Side-chain swaps in a minibinder against an Rrf2 family regulator

The target was a bacterial Rrf2 family transcriptional regulator.

Target sequence: MVLNIGTMRLTKKAEYAIRAMIALGRAGDQPVTIQRIATSQGLPKKFLEQILLALKAQGLVESHAGPHGGYRLARPTESISLADILNAVGDRLASRAGKRSRSSTGSSTLETLLEDIRRCVSAKTRQISLAQLCENSTTEKQVEELMWYI

Starting binder: SDALASELYDMTMERVRRLAANGDFDGSPAEQMDMFQMLAEEVIYDAIEDDALADRFIEAALREFRRFLRALSQ

Predicted starting complex, target first:
Amino acid sequence: MVLNIGTMRLTKKAEYAIRAMIALGRAGDQPVTIQRIATSQGLPKKFLEQILLALKAQGLVESHAGPHGGYRLARPTESISLADILNAVGDRLASRAGKRSRSSTGSSTLETLLEDIRRCVSAKTRQISLAQLCENSTTEKQVEELMWYI
Amino acid sequence: SDALASELYDMTMERVRRLAANGDFDGSPAEQMDMFQMLAEEVIYDAIEDDALADRFIEAALREFRRFLRALSQ
């Protein structure tokens, strides 16, 4: 028996946006070409162009022309939330915070519980920073931190 | 319904075939499943306003595409 809790899952577009943002966060100030991001993510360049355009429109990334051009973050990783990324690509997981209207019909106890869970998930996306995402997914971050002590 | 599920899958496959013709739908089976899922989500969320119902159609499409990929490897 399947309990459907609605849009609790992450869309693939959102997943790839998060992966692209992590890649840019780990590159520091170095721009990353769209081709390198596409190759590393196994994603057609057209899909990634659409995603990067949406991220740029929301001020999360910027593009740079020239021989060392590409994309980089427009803001520090600590100032970018998971919710910012999700909202930029239109994923509904982040959009549930605080705006769910109760219908004029009563709701069941299960429906109330599911709405409460959705609110908690949406609120949590605002608390998770890109800096945390970059840190939690790699040993490379630990090596960079060690190099600071050398 | 089964008819709607088939229609949504066929619409998604049309996009797959268009990308494949341009060399834009390749990679490992896992990468192809990811790309298919992205296309299915675009097609199905556009067609179905109810998120819970859309998710069920997406899951059905993914199962069907996985069977398709397994059949090709045989």

All structures and changes in binding described here were predicted by computation, and none was measured.

1. The first variant combined D24N, E31N and D51E. The binder's Asp24, in a loop, and Glu31, in helix 2, only grazed the target's Lys46 and Gly42, respectively, while Asp51 in helix 3 lay against target Thr7 and formed a salt bridge with Arg92. With these swaps introduced, binding was predicted to improve. Asn24 settled against Lys46, Asn31 hydrogen-bonded to the Gly42 backbone, and Glu51 paired with target Arg118 instead. The new hydrogen bond may have helped, but no swap could be credited individually. This variant became the incumbent, the best design so far.

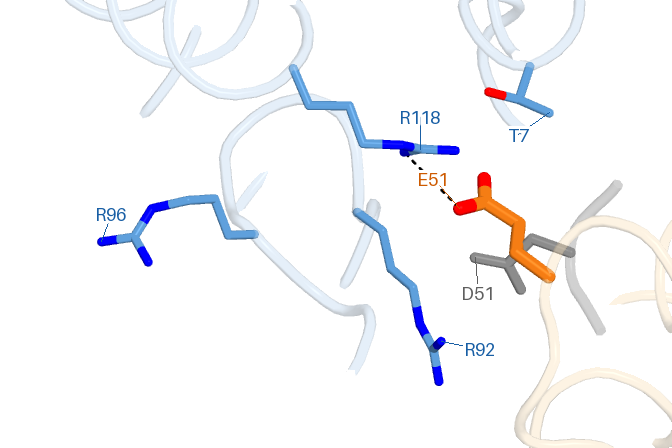
D51E near target Thr7, Arg92 and Arg118, with the old side chain gray, the new one orange and target residues blue. Each close-up shows one of several predicted models, with close polar atoms joined by dashes; only those that persist from model to model count as bonds in the text.

2. D34E, L39Y and E51P came next. In helix 2, Asp34 formed a salt bridge with target Lys12 and a hydrogen bond with Tyr16, and Leu39 rested on target Phe47; Glu51 paired with Arg118. In terms of predicted binding, the swaps made the binder far inferior to the incumbent. No reliable complex emerged. Proline can disrupt a helix, and the larger residues at 34 and 39 may have crowded the interface.

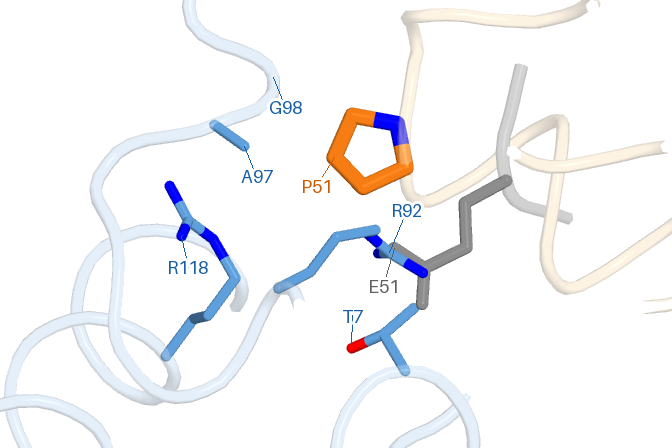
E51P with target Thr7, Arg92 and Arg118.

3. D34N and M35F altered neighbors in helix 2, where Asp34 engaged target Lys12 and Tyr16, and Met35 lay against target Pro44 and Phe47. Introduced into this binder, the pair was a large predicted setback, leaving the binding mode uncertain. Asparagine lacks the charge for a salt bridge, and a rigid ring may not fit where methionine can bend; either could have been responsible.

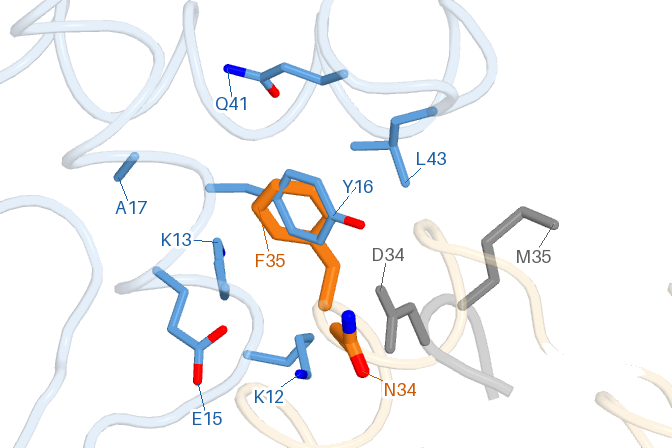
D34N and M35F laid onto the incumbent's pose, near target Lys12, Tyr16 and Leu43.

4. N24D restored the starting residue and was accompanied by D26S in the same loop. Asn24 touched target Lys46, and Asp26 brushed target Pro44. With these swaps, affinity was expected to increase. Both positions kept those contacts, and the binder's Leu19 now reached Lys46 too. A negative charge may have been better placed at 24, beside the lysine, than at 26, though the swaps were not separated. Both were carried forward.

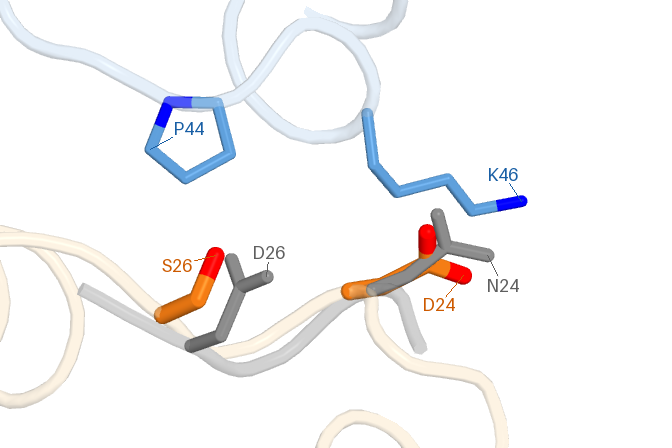
N24D and D26S beside target Pro44 and Lys46.

5. E41D shortened a helix 2 side chain that lay against target Thr11 and hydrogen-bonded to the backbone of Lys12. When it was introduced, binding was predicted to weaken greatly. Asp41 scarcely reached either residue. Elsewhere, the binder's Glu51 lost its bridge to Arg118, while Met35 gained contact with target Leu43 and Asp55 paired with Arg92. Since the charge was unchanged, the likely cause was reach: a backbone partner cannot swing toward a shorter side chain.

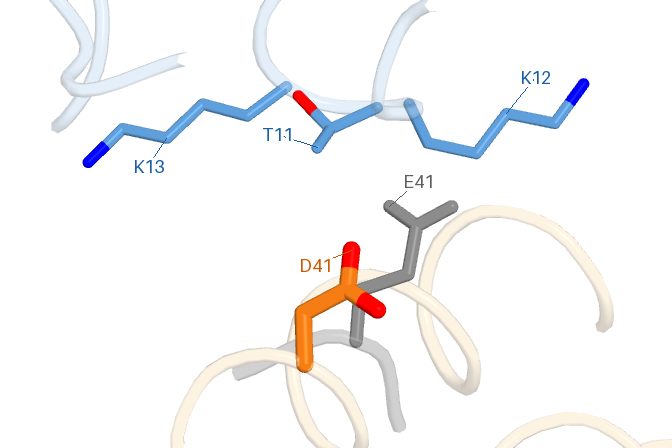
E41D with target Thr11, Lys12 and Lys13.

6. E42N replaced the adjacent glutamate, which hydrogen-bonded to target Gln50. As far as predicted binding went, the swap left the binder far behind the incumbent, and it could not be placed on the target with confidence. Asparagine is both shorter and uncharged, so it may have fallen short of Gln50 and lost attraction to the nearby target Lys13.

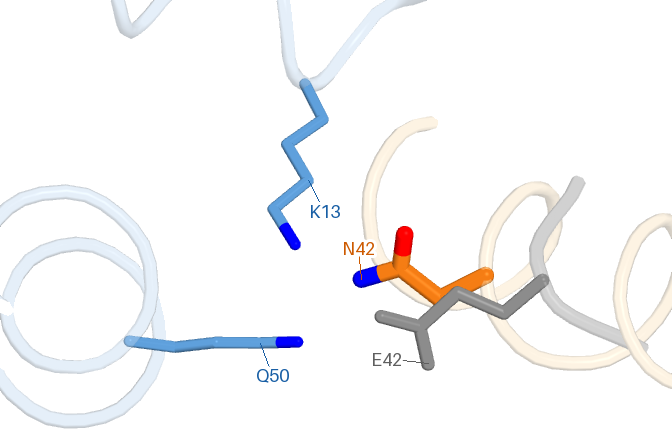
E42N laid onto the incumbent's pose, with target Lys13 and Gln50.

7. E51Q removed the charge from a helix 3 residue that then bridged to both target Arg92 and Arg118. In this binder, it was computed to be a neutral change. Gln51 lay against target Thr7 and Arg92 without either salt bridge, and the binder's Leu19, Asn31 and Tyr45 each lost some contact. The bridges apparently contributed little, as is common for ion pairs exposed to water. The incumbent stayed.

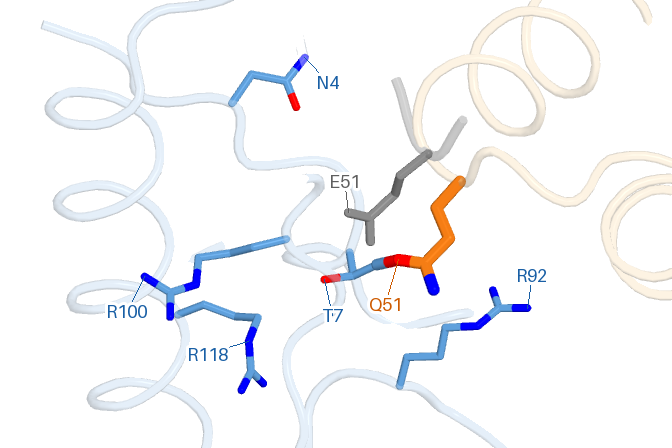
E51Q among target Thr7, Arg92 and Arg118.

8. Q37Y, E41Y and A52S were made together. Gln37 in helix 2 leaned on target Lys12, Glu41 held that residue's backbone and touched Thr11, and Ala52 in helix 3 skimmed target Gly6. With all three in place, affinity was expected to fall sharply. No dependable arrangement was found. Losing Glu41 was a plausible cause, given variant 5, although two new rings near Lys12 could also have clashed.

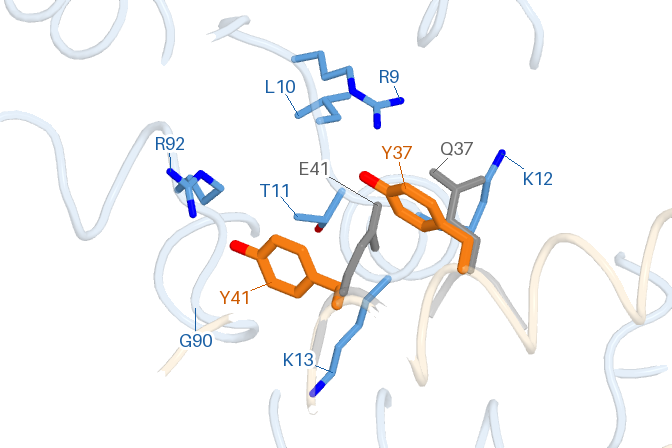
E41Y and Q37Y laid onto the incumbent's pose, near target Arg9, Thr11 and Lys12.

9. E49Q changed a binder loop residue that had no lasting contact with the target. Once it was introduced, binding was predicted to stay about the same. Gln49 also found no steady partner, which probably explained the indifference, and the binder's Leu19 slipped off target Lys46 at no evident cost. The swap was not kept.

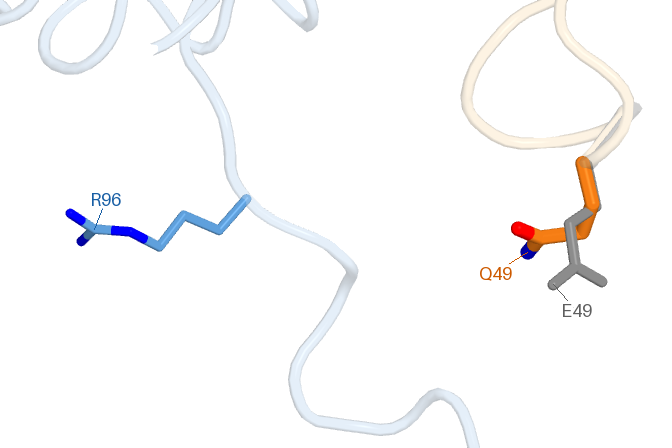
E49Q with target Arg96.

10. M35R and L39K replaced two helix 2 residues that rested on target Phe47, with Met35 also covering Pro44. In modelled binding, they made the binder much inferior to the incumbent, and no convincing complex formed. Two positive charges probably suited this nonpolar patch poorly, since they are costly to bury and the target already carried several lysines nearby.

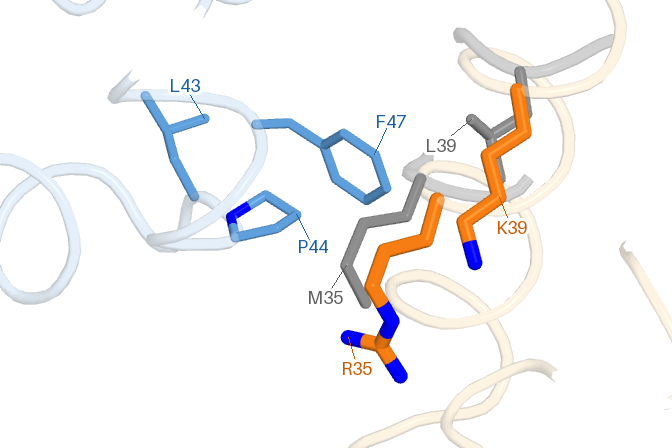
M35R and L39K beside target Leu43, Pro44 and Phe47.

11. M38Y was made in the middle of helix 2, where Met38 touched target Lys12, Lys13, Tyr16, Leu43 and Phe47. Introduced alone, it was a predicted improvement for binding. Tyr38 kept these partners except Leu43, while the binder's Asn31 lost its hold on Gly42 and Leu19 showed no contact with Lys46. The gain therefore did not come from additional partners; a broad ring may simply have fitted better among the aromatic residues and lysine stems. This variant became the incumbent.

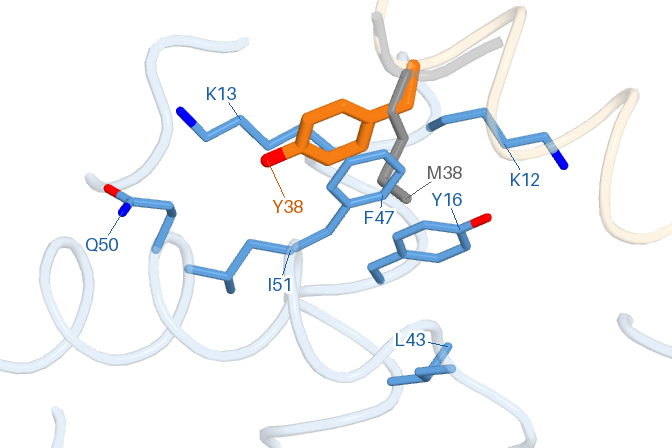
M38Y among target Lys12, Lys13, Tyr16 and Phe47.

12. L19F, Q37E and Y38H followed. Leu19 in helix 1 touched target Phe47, Gln37 lay against Lys12, and Tyr38 sat among Lys12, Lys13, Tyr16 and Phe47. With this combination, affinity was predicted to drop steeply, and the binder's position became uncertain. The smaller, more polar histidine may have filled the site poorly, but the other swaps could have contributed.

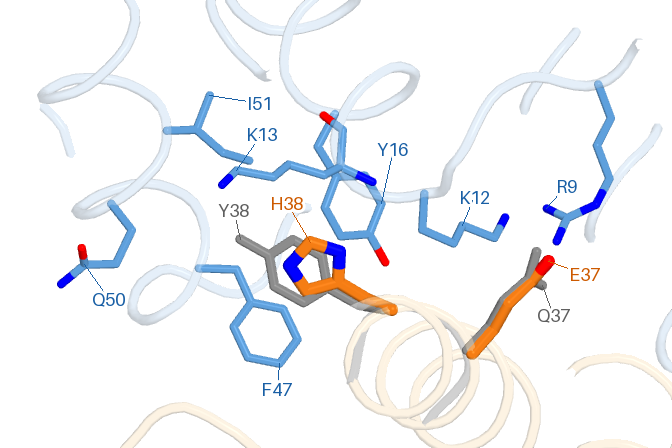
Y38H and Q37E laid onto the incumbent's pose, near target Lys12, Lys13, Tyr16 and Phe47.

13. N31I and Q37Y changed two polar residues of helix 2. Asn31 by now only brushed target Trp148, and Gln37 rested on Lys12. When both were introduced, binding was computed to weaken severely, with no trustworthy complex. Q37Y had also been part of variant 8, suggesting that a ring fitted badly beside Lys12, but it was never tested alone.

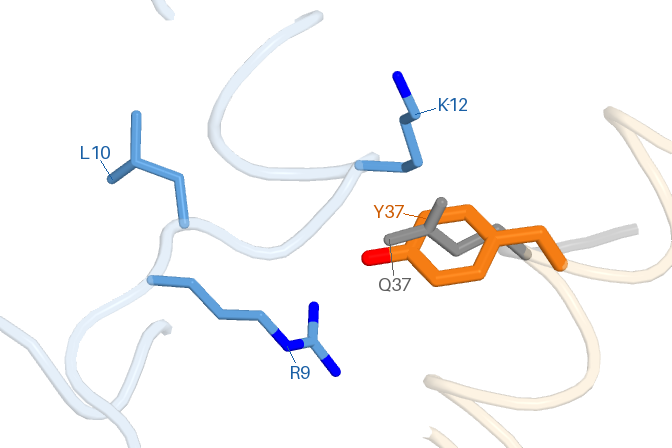
Q37Y laid onto the incumbent's pose, with target Arg9, Leu10 and Lys12.

14. M35A, Y38F and E49R were combined. Met35 covered target Pro44 and Phe47, Tyr38 occupied the site between Lys12, Lys13, Tyr16 and Phe47, and Glu49 had no steady partner. For predicted binding, the swaps made the binder inferior to the incumbent. Phe38 retained the tyrosine's partners, but Ala35 lost Pro44, and Arg49 merely grazed target Arg100. The binder's Glu42 traded a salt bridge with Lys13 for a hydrogen bond with Gln50. Reduced nonpolar cover at 35 was a plausible cause, though the missing hydroxyl or the charge reversal might also have mattered.

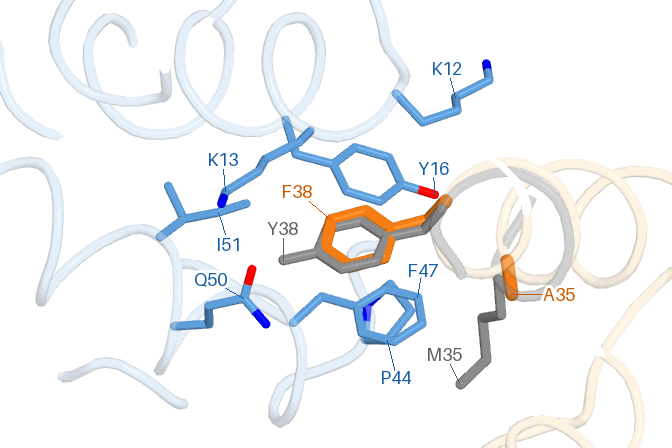
Y38F and M35A with target Lys13, Tyr16, Pro44 and Phe47.

15. A30E was paired with D51E's reversal, E51D. Ala30 in helix 2 touched target Trp148, and Glu51 bridged to Arg92. In this binder, the pair was predicted to be neutral. Glu30 made no lasting contact, while Asp51 touched target Thr7 and paired with Arg92 and Arg100. Either a loss offset a gain, or neither position mattered much, as variant 7 had suggested for 51. The incumbent was retained.

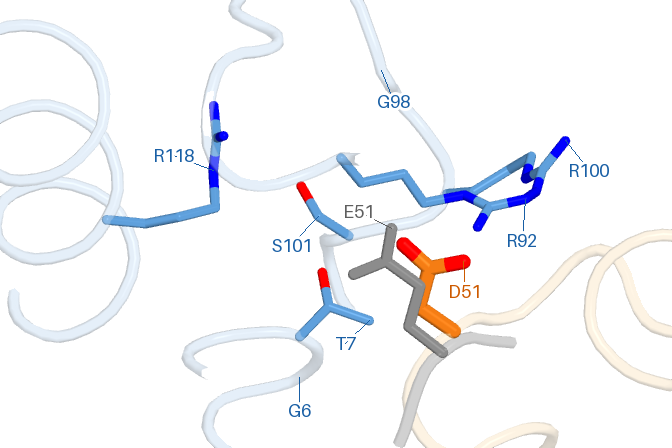
E51D among target Thr7, Arg92 and Arg100.

16. D34S and Y38E replaced the aspartate that bridged to target Lys12 and the tyrosine nestled against Lys12, Lys13, Tyr16 and Phe47. With these swaps, affinity was expected to decrease greatly. No credible complex was obtained. Serine could not maintain the salt bridge, and glutamate, despite the neighboring lysines, was probably a poor substitute for a ring against aromatic surfaces.

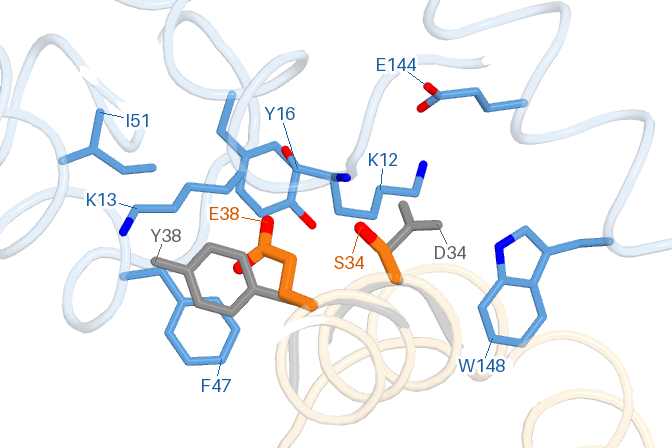
Y38E and D34S laid onto the incumbent's pose, near target Lys12, Lys13, Tyr16 and Phe47.

The best design overall was variant 11, which differed from the start by D26S, E31N, M38Y and D51E. Its interface was modelled with confidence, and it was predicted to bind far better than the starting binder.

Final binder: SDALASELYDMTMERVRRLAANGDFSGSPANQMDMFQYLAEEVIYDAIEDEALADRFIEAALREFRRFLRALSQ

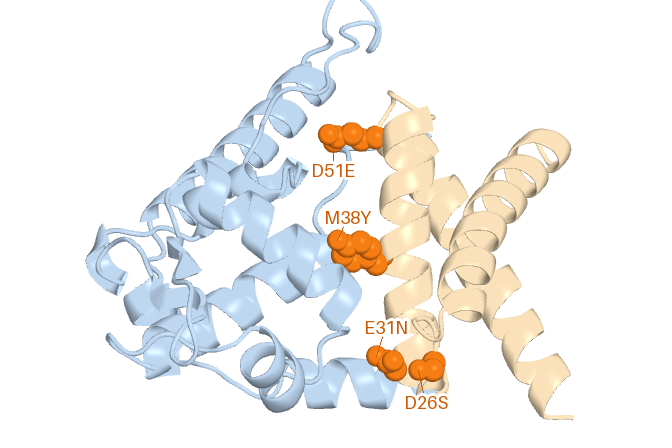
The final complex, with the target pale blue, the binder pale orange and side chains that differ from the start as orange spheres.

The predictions favored an interface carried by the binder's helix 2, with a nonpolar center and acidic flanks. At the center, they preferred tyrosine to methionine at 38, against target Lys12, Lys13, Tyr16 and Phe47. Designs that fared well also kept Leu19, Met35 and Leu39 on target Phe47, with Met35 extending to Pro44.

On the flanks, the predictions favored full-length glutamates at 41, reaching the target's Lys12 backbone, and at 42, near Lys13 and Gln50. Asp34 and Gln37 against Lys12 also appeared worth keeping, although they were changed only alongside other residues. Farther out, Tyr45 met target Arg92 and Asp55 paired with Arg9, but neither was varied. Position 51 accepted glutamate, glutamine and apparently aspartate, and position 49 did not need its charge.

The clearest things to avoid were aspartate at 41 and asparagine at 42. Less certainly, because the swaps came in groups, the predictions disfavored charged residues at 35, 38 and 39, histidine at 38, alanine at 35, new rings at 19, 35, 37, 39 or 41, and proline within helix 3.